How does a small helical protein grip a surface where greasy and charged side chains lie side by side? The site on this target, a tail terminator protein, combines strands bearing leucine, valine and tryptophan with loops bearing proline and phenylalanine, and acidic and basic groups are scattered through both. A binder has to cover the nonpolar parts without stranding polar groups away from water.

Target: MPDSFRLTTLKALTSALEEITIANGYQHDLADRVHRGRVIVTQEDEIPLVTILEKPVFPEQLPTPGGSAASETKLELLIQGFADDDRRNPTDPAYLLLADVQKRLAVEKLRSDGFDIFGLGERVMSLNIGQGVVRPPDAVVSDTAFFWLPVTLTIGEKFNDPFA

Starting binder: SGEEVARILGERFKDYPDFLKPNGSDMSEVMYFLFIVIYNILAQALADGASLEEIKKVTDEILKAYDENKDNPNPHVAVDAIFEVLKNFLQ

The binder has 91 residues and meets the target mainly through helices 2 and 4. All structures and binding outcomes here come from computer prediction, and none from experiment. Every mutation is in the binder, and each variant is built on and compared with the reference, the best design up to that point.

Problem. Asn40, in helix 2, rests against the target's Val39 and Leu53 and hydrogen-bonds to the backbone of its Glu54. What does Asn40His do?

Solution. It is predicted to improve binding, and this variant becomes the reference. Histidine keeps the same partners, although the binder's Phe35 loses contact with target Pro56. The ring may cover the nonpolar side chains better than an amide does while still satisfying the backbone.

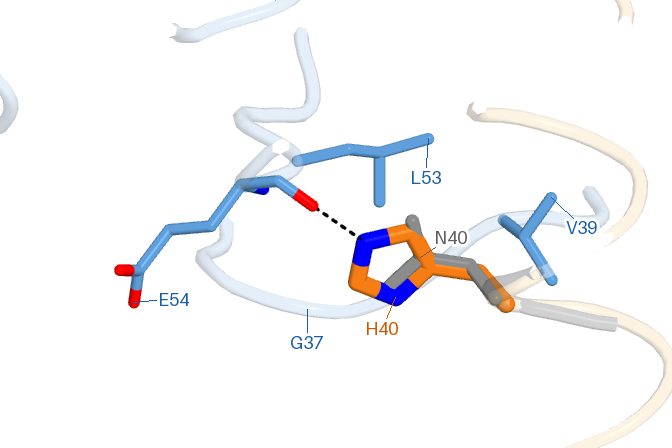
Asn40His near target Val39, Leu53 and Glu54, with the old side chain gray, the new one orange and target residues blue. These views use one predicted model apiece and draw its polar contacts as dashes; a bond that most other predictions lack is treated as absent in the text.

Problem. Leu90, in helix 4, only grazes the target's Ile40. How does Leu90Met fare?

Solution. Predicted affinity is about the same, so leucine stays. Methionine does settle against target Ile40, but this contact is probably too peripheral to matter.

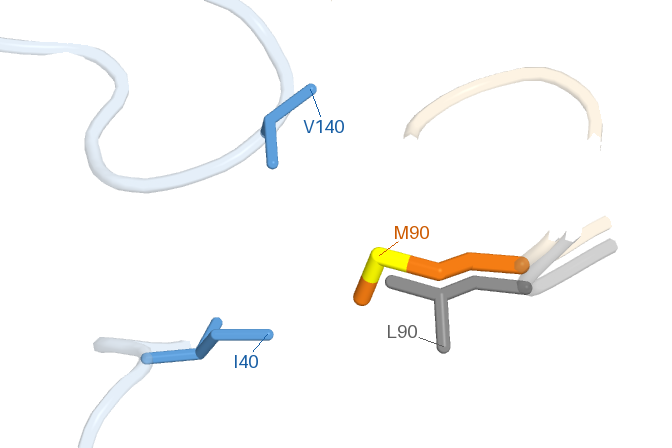
Leu90Met with target Ile40 and Val140.

Problem. Phe35, in helix 2, lies against the target's Phe58. What follows from adding a hydroxyl with Phe35Tyr?

Solution. The mutation is computed to be neutral and is not kept. Tyrosine leans on target Pro56 instead, apparently trading one ring contact for another of similar worth.

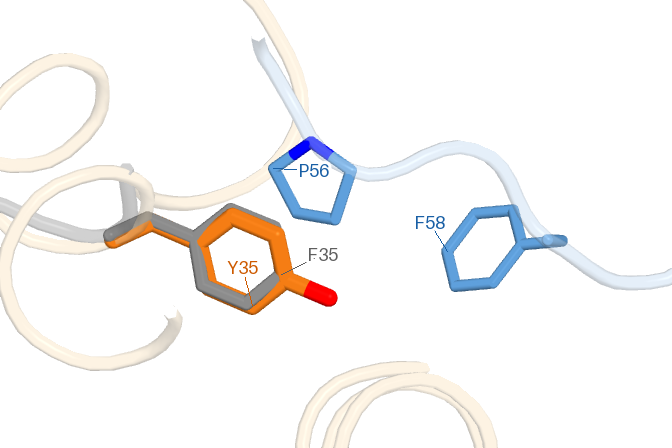
Phe35Tyr with target Pro56 and Phe58.

Problem. Ala6, in helix 1, brushes the target loop at Pro56, Val57 and Phe58, while Leu90 brushes target Ile40. What is the effect of Ala6Val/Leu90Glu?

Solution. This variant is expected to bind much like the reference, which stands. Val6 meets target Phe58, and Glu90 has no lasting partner. Both mutations may be minor, or their effects may cancel.

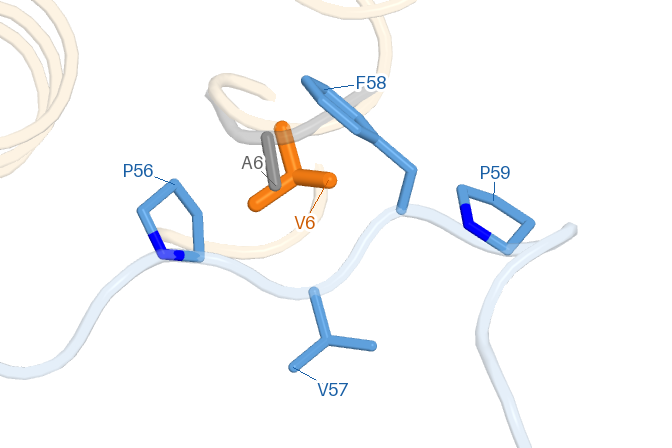
Ala6Val beside the target loop from Pro56 to Pro59.

Problem. Ile36, in helix 2, sits against the target's Lys55 and Leu78. How does Ile36Glu affect binding?

Solution. It is computed to be unfavorable and is dropped. Glutamate keeps both neighbors, adds target Leu53 and Glu54, and hydrogen-bonds to the backbone of Glu54 and Lys55. Those bonds probably fail to repay the cost of taking a carboxylate out of water and placing it beside two leucines.

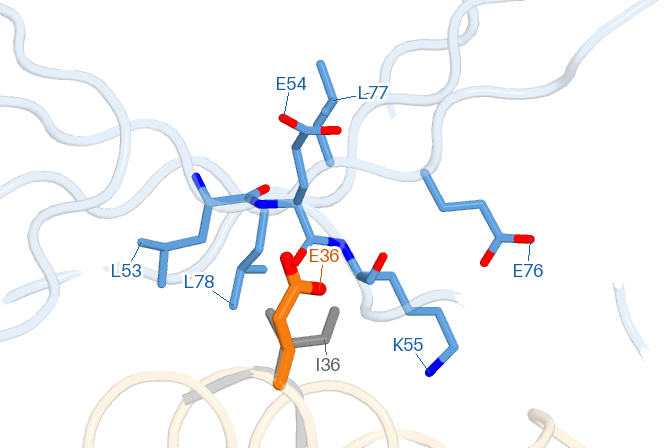
Ile36Glu among target Leu53, Glu54, Lys55, Glu76 and Leu78.

Problem. Leu86, in helix 4, makes glancing contact with the target's Val140. What comes of Leu86Ile?

Solution. Predicted affinity hardly moves, and leucine is retained. Isoleucine touches target Val140 just as lightly, so the shifted branch seems to offer the target nothing new.

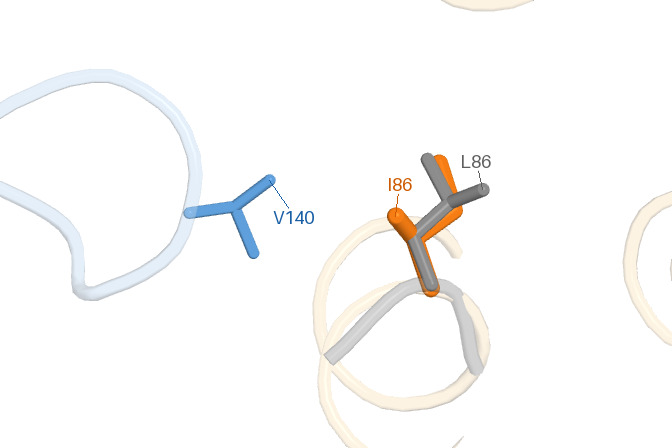
Leu86Ile with target Val140.

Problem. Ala6 still skims the target loop from Pro56 to Phe58. What happens with the polar substitution Ala6Asn?

Solution. No real change in binding is predicted, so alanine remains. Asparagine contacts target Phe58 and hydrogen-bonds to the backbone of Val57. That bond may merely replace one that water already supplies.

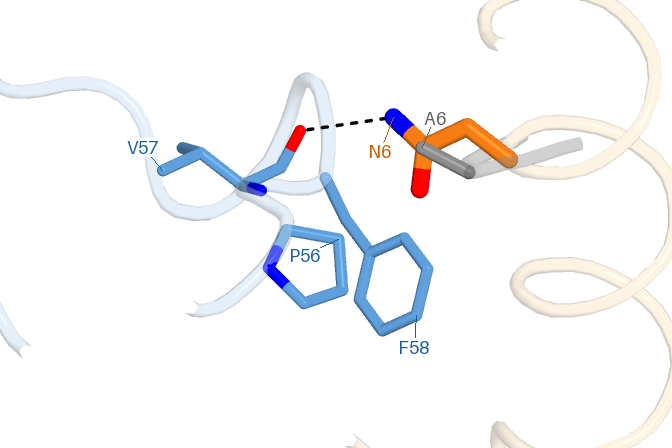
Ala6Asn with target Pro56, Val57 and Phe58.

Problem. His40 touches the target's Val39 and Leu53 and bonds to its Glu54 backbone. How does His40Arg compare?

Solution. The variant is expected to be a weaker binder, and histidine stays. No reliable bound arrangement emerges, so its contacts cannot be read. Plausibly, a long, charged side chain fits poorly in a spot that accepts the more compact asparagine and histidine.

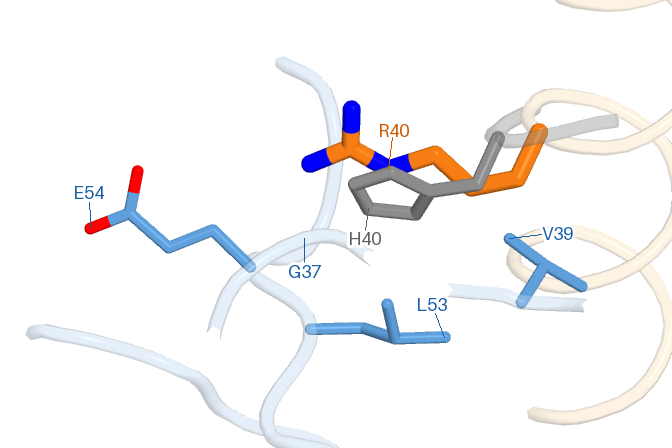
His40Arg with target Gly37, Val39, Leu53 and Glu54.

Problem. In helix 2, Ile36 contacts the target's Lys55 and Leu78, and Tyr39 contacts its Pro56. What does Ile36Thr/Tyr39Phe do?

Solution. The pair is computed to be neutral and is set aside. Thr36 meets target Leu53, Pro56 and Leu78, and Phe39 stays on Pro56. Unless the effects offset each other, position 36 accepts a smaller, uncharged branched residue and position 39 can spare its hydroxyl.

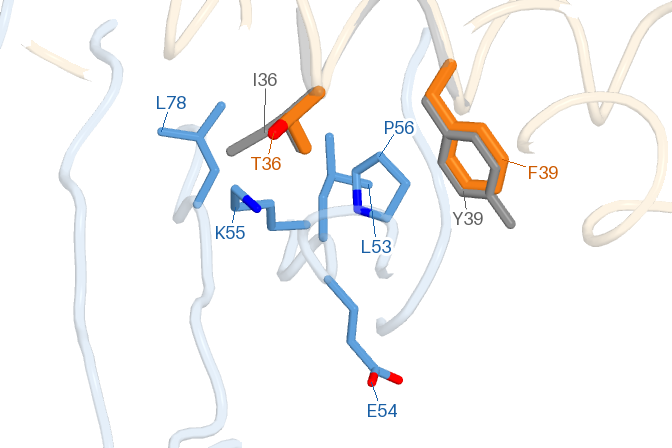
Ile36Thr/Tyr39Phe with target Leu53, Lys55, Pro56 and Leu78.

Problem. Phe35 rests on the target's Phe58, while Phe83, in helix 4, spans its Asp138, Val140, Val141 and Trp148. What is the result of Phe35Leu/Phe83Leu?

Solution. Predicted affinity is higher, and both mutations enter the reference. Leu35 has no persistent target contact, and Leu83 keeps only target Asp138 and Val140. The contacts do not explain the gain. Less bulk may let the helices seat better, but neither mutation can be credited alone.

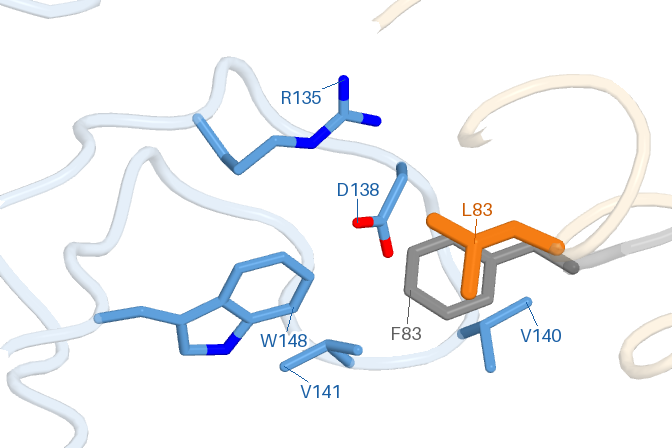
Phe83Leu with target Arg135, Asp138, Val140, Val141 and Trp148.

Problem. Leu20, in a binder loop, now just reaches the target's Lys55. How does Leu20Phe fare?

Solution. Binding is predicted to be essentially unchanged, and leucine stays. The new ring lies against target Phe58, while the binder's Ile41 loses target Ile40. The gain and loss may balance.

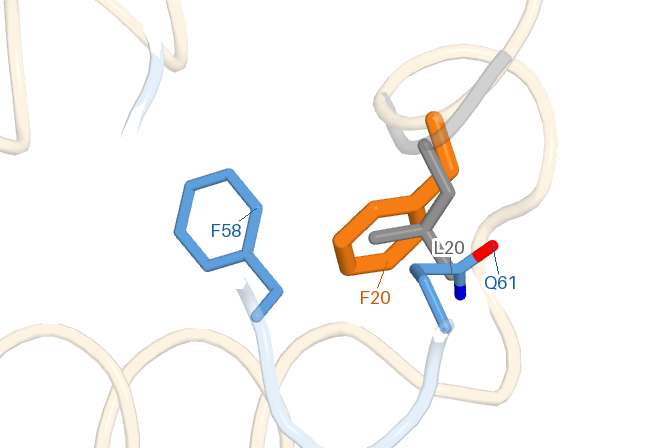
Leu20Phe with target Phe58 and Gln61.

Problem. Tyr32, in helix 2, lies along the target's Lys55 and hydrogen-bonds to its Glu76. Leu83 touches target Asp138 and Val140. What does Tyr32Phe/Leu83Phe do?

Solution. The variant is expected to bind about as well as the reference and is not adopted. Phe32 keeps target Lys55 but cannot form the hydrogen bond, and Phe83 regains Val141 and Trp148. Barring compensation, neither that bond nor the choice between leucine and phenylalanine at 83 is decisive.

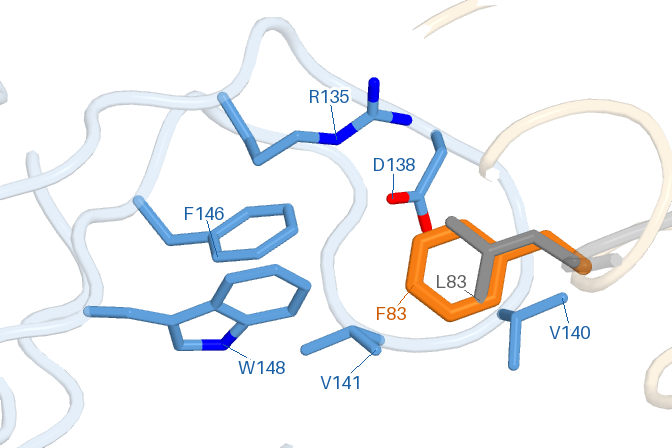
Leu83Phe with target Arg135, Asp138, Val140, Val141 and Trp148.

Problem. The ring of Tyr39 rests on the target's Pro56. What is the consequence of Tyr39Leu?

Solution. It is predicted to impair binding, so tyrosine is kept. Leucine still touches target Pro56, but a flat aromatic face generally stacks on proline better than a branched chain does. That reading also fits the earlier variant that tolerates phenylalanine here.

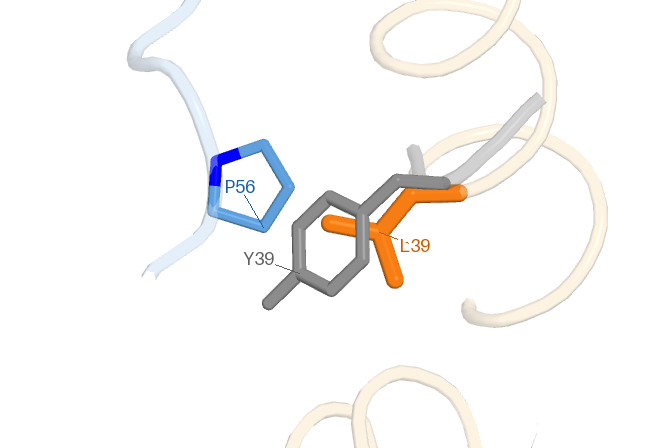
Tyr39Leu with target Pro56.

Problem. In the present reference, Ala6 lightly touches the target's Pro56 and Phe58. What about Ala6Met?

Solution. Predicted affinity is lower, and the mutation is discarded. Methionine presses against target Pro56. Since the shorter valine and asparagine are tolerated, albeit in an earlier reference, the longer chain may crowd this loop.

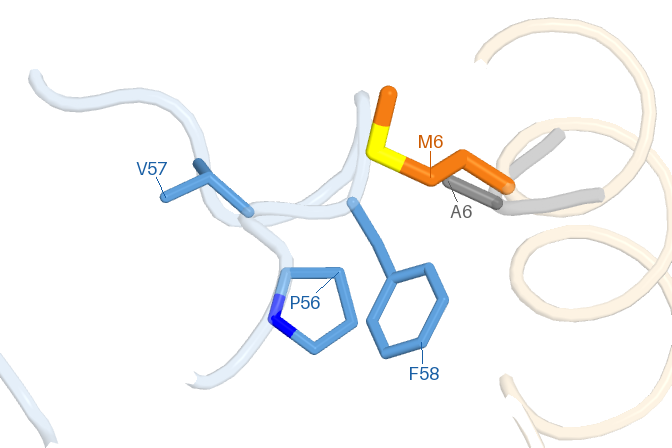
Ala6Met with target Pro56, Val57 and Phe58.

Problem. Leu20 has only its faint contact with the target's Lys55. How does Leu20Ser affect the complex?

Solution. It is computed to make little difference, and the reference holds. Serine merely grazes target Gln61. With both phenylalanine and serine accepted, this side chain probably contributes little.

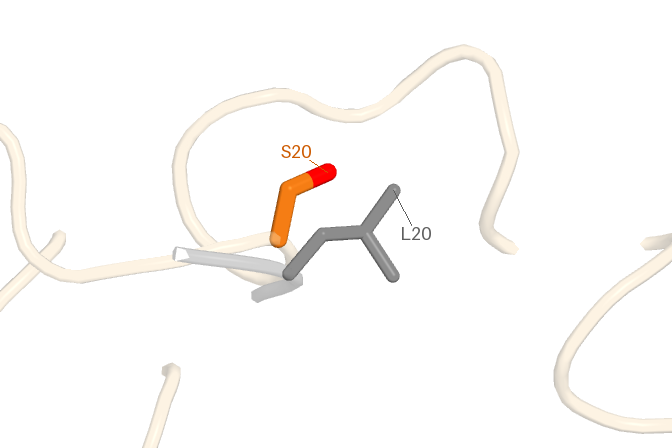
Leu20Ser, with no target residue near enough to be drawn.

Problem. Val37, in helix 2, sits against the target's Trp148. What does the larger side chain of Val37Tyr bring?

Solution. Predicted affinity stays level, so valine remains. Tyrosine reaches target Val39, Gln80, Val140 and Val141 as well as Trp148, and the binder's Leu83 exchanges target Asp138 for Val141. There seems to be room for a ring, though the cost of accommodating it may absorb any benefit.

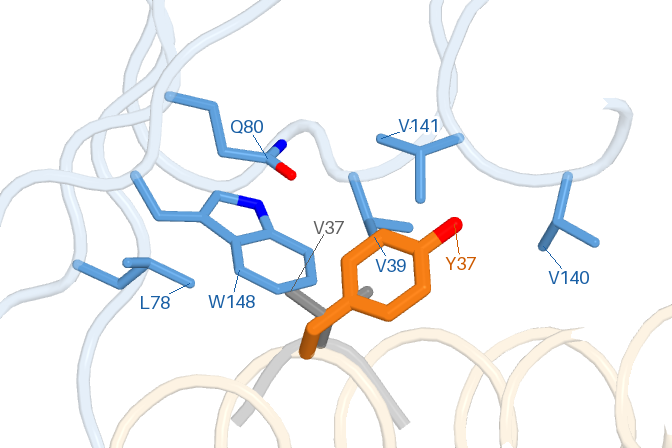
Val37Tyr among target Val39, Gln80, Val140, Val141 and Trp148.

Problem. Phe33, in helix 2, covers the target's Leu78, Val133, Trp148 and Pro150. What is the effect of Phe33Pro?

Solution. The variant is expected to be a much stronger binder and becomes the reference. Proline keeps only target Leu78 and Trp148, but the surroundings rearrange. The binder's Glu29 meets target Gln131, its Val30 meets Val133, and its Leu20 forms a backbone hydrogen bond with Lys55. Meanwhile, Tyr32 loses its bond to target Glu76, and Ile41 loses target Ile40.

Proline often disrupts helices, yet here its small ring may let this stretch lie closer to the target's strands, perhaps by altering the local backbone shape.

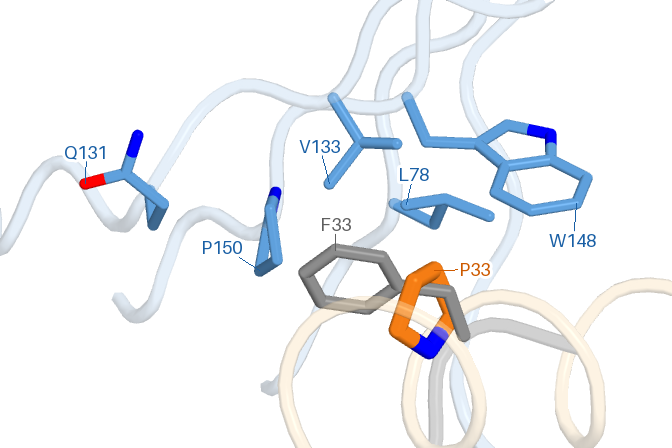
Phe33Pro with target Leu78, Gln131, Val133, Trp148 and Pro150.

Problem. Tyr32 now contacts the target's Lys55 and Pro150, and Val37 still contacts its Trp148. What follows from Tyr32Glu/Val37Tyr?

Solution. The combination is computed to be neutral and is not carried forward. Glu32 finds no stable partner, while Tyr37 spreads over target Val39, Val140, Val141 and Trp148. The binder's Leu83 gains target Val141, but its Leu20 loses the bond to Lys55 and its Leu86 loses Val140. These exchanges may roughly cancel.

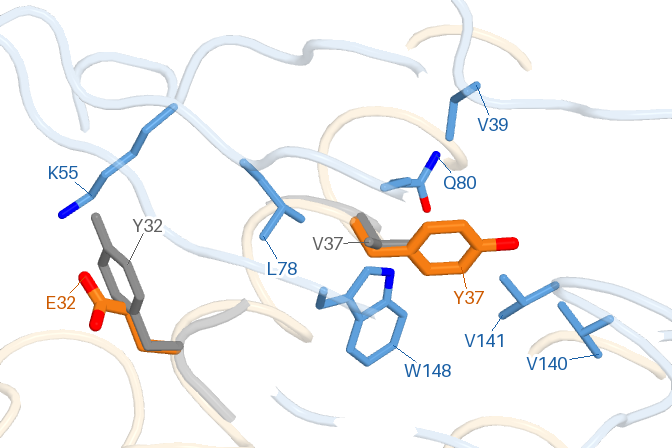
Tyr32Glu/Val37Tyr with target Val39, Lys55, Val140, Val141 and Trp148.

The best design overall carries Phe33Pro/Phe35Leu/Asn40His/Phe83Leu. Its interface is modelled with confidence, and its predicted affinity is far higher than that of the starting binder.

Final binder: SGEEVARILGERFKDYPDFLKPNGSDMSEVMYPLLIVIYHILAQALADGASLEEIKKVTDEILKAYDENKDNPNPHVAVDAILEVLKNFLQ

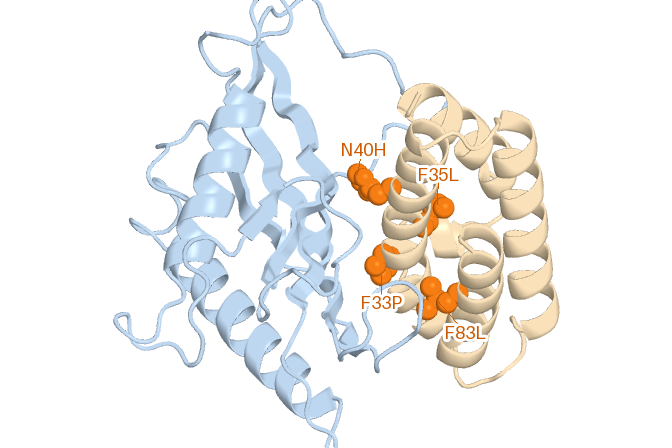
The final complex, with the target pale blue, the binder pale orange and the side chains that differ from the start as orange spheres.

The predictions favor a binder whose helix 2 fits closely against the target's strands and adjoining loop. At binder position 33, proline over target Leu78 and Trp148 gives the largest computed gain. Position 36 suits an uncharged, branched side chain beside target Leu78, and position 39 an aromatic ring on target Pro56. At position 40, histidine does best of those tried, covering target Val39 and Leu53 while bonding to the Glu54 backbone.

Leucines at binder positions 35 and 83 are favored as a pair, and valine suffices at 37. In helix 4, His76 hydrogen-bonds to target Arg135 and Asp80 forms a salt bridge with it, though no variant tests their importance. Positions 20, 32, 86 and 90 tolerate the substitutions tried.

The predictions argue against glutamate at 36, arginine at 40, leucine at 39 and methionine at 6. They also give little reward for extra contacts as such, since the favored mutations keep or shrink their own set of partners and appear to work through a better fit.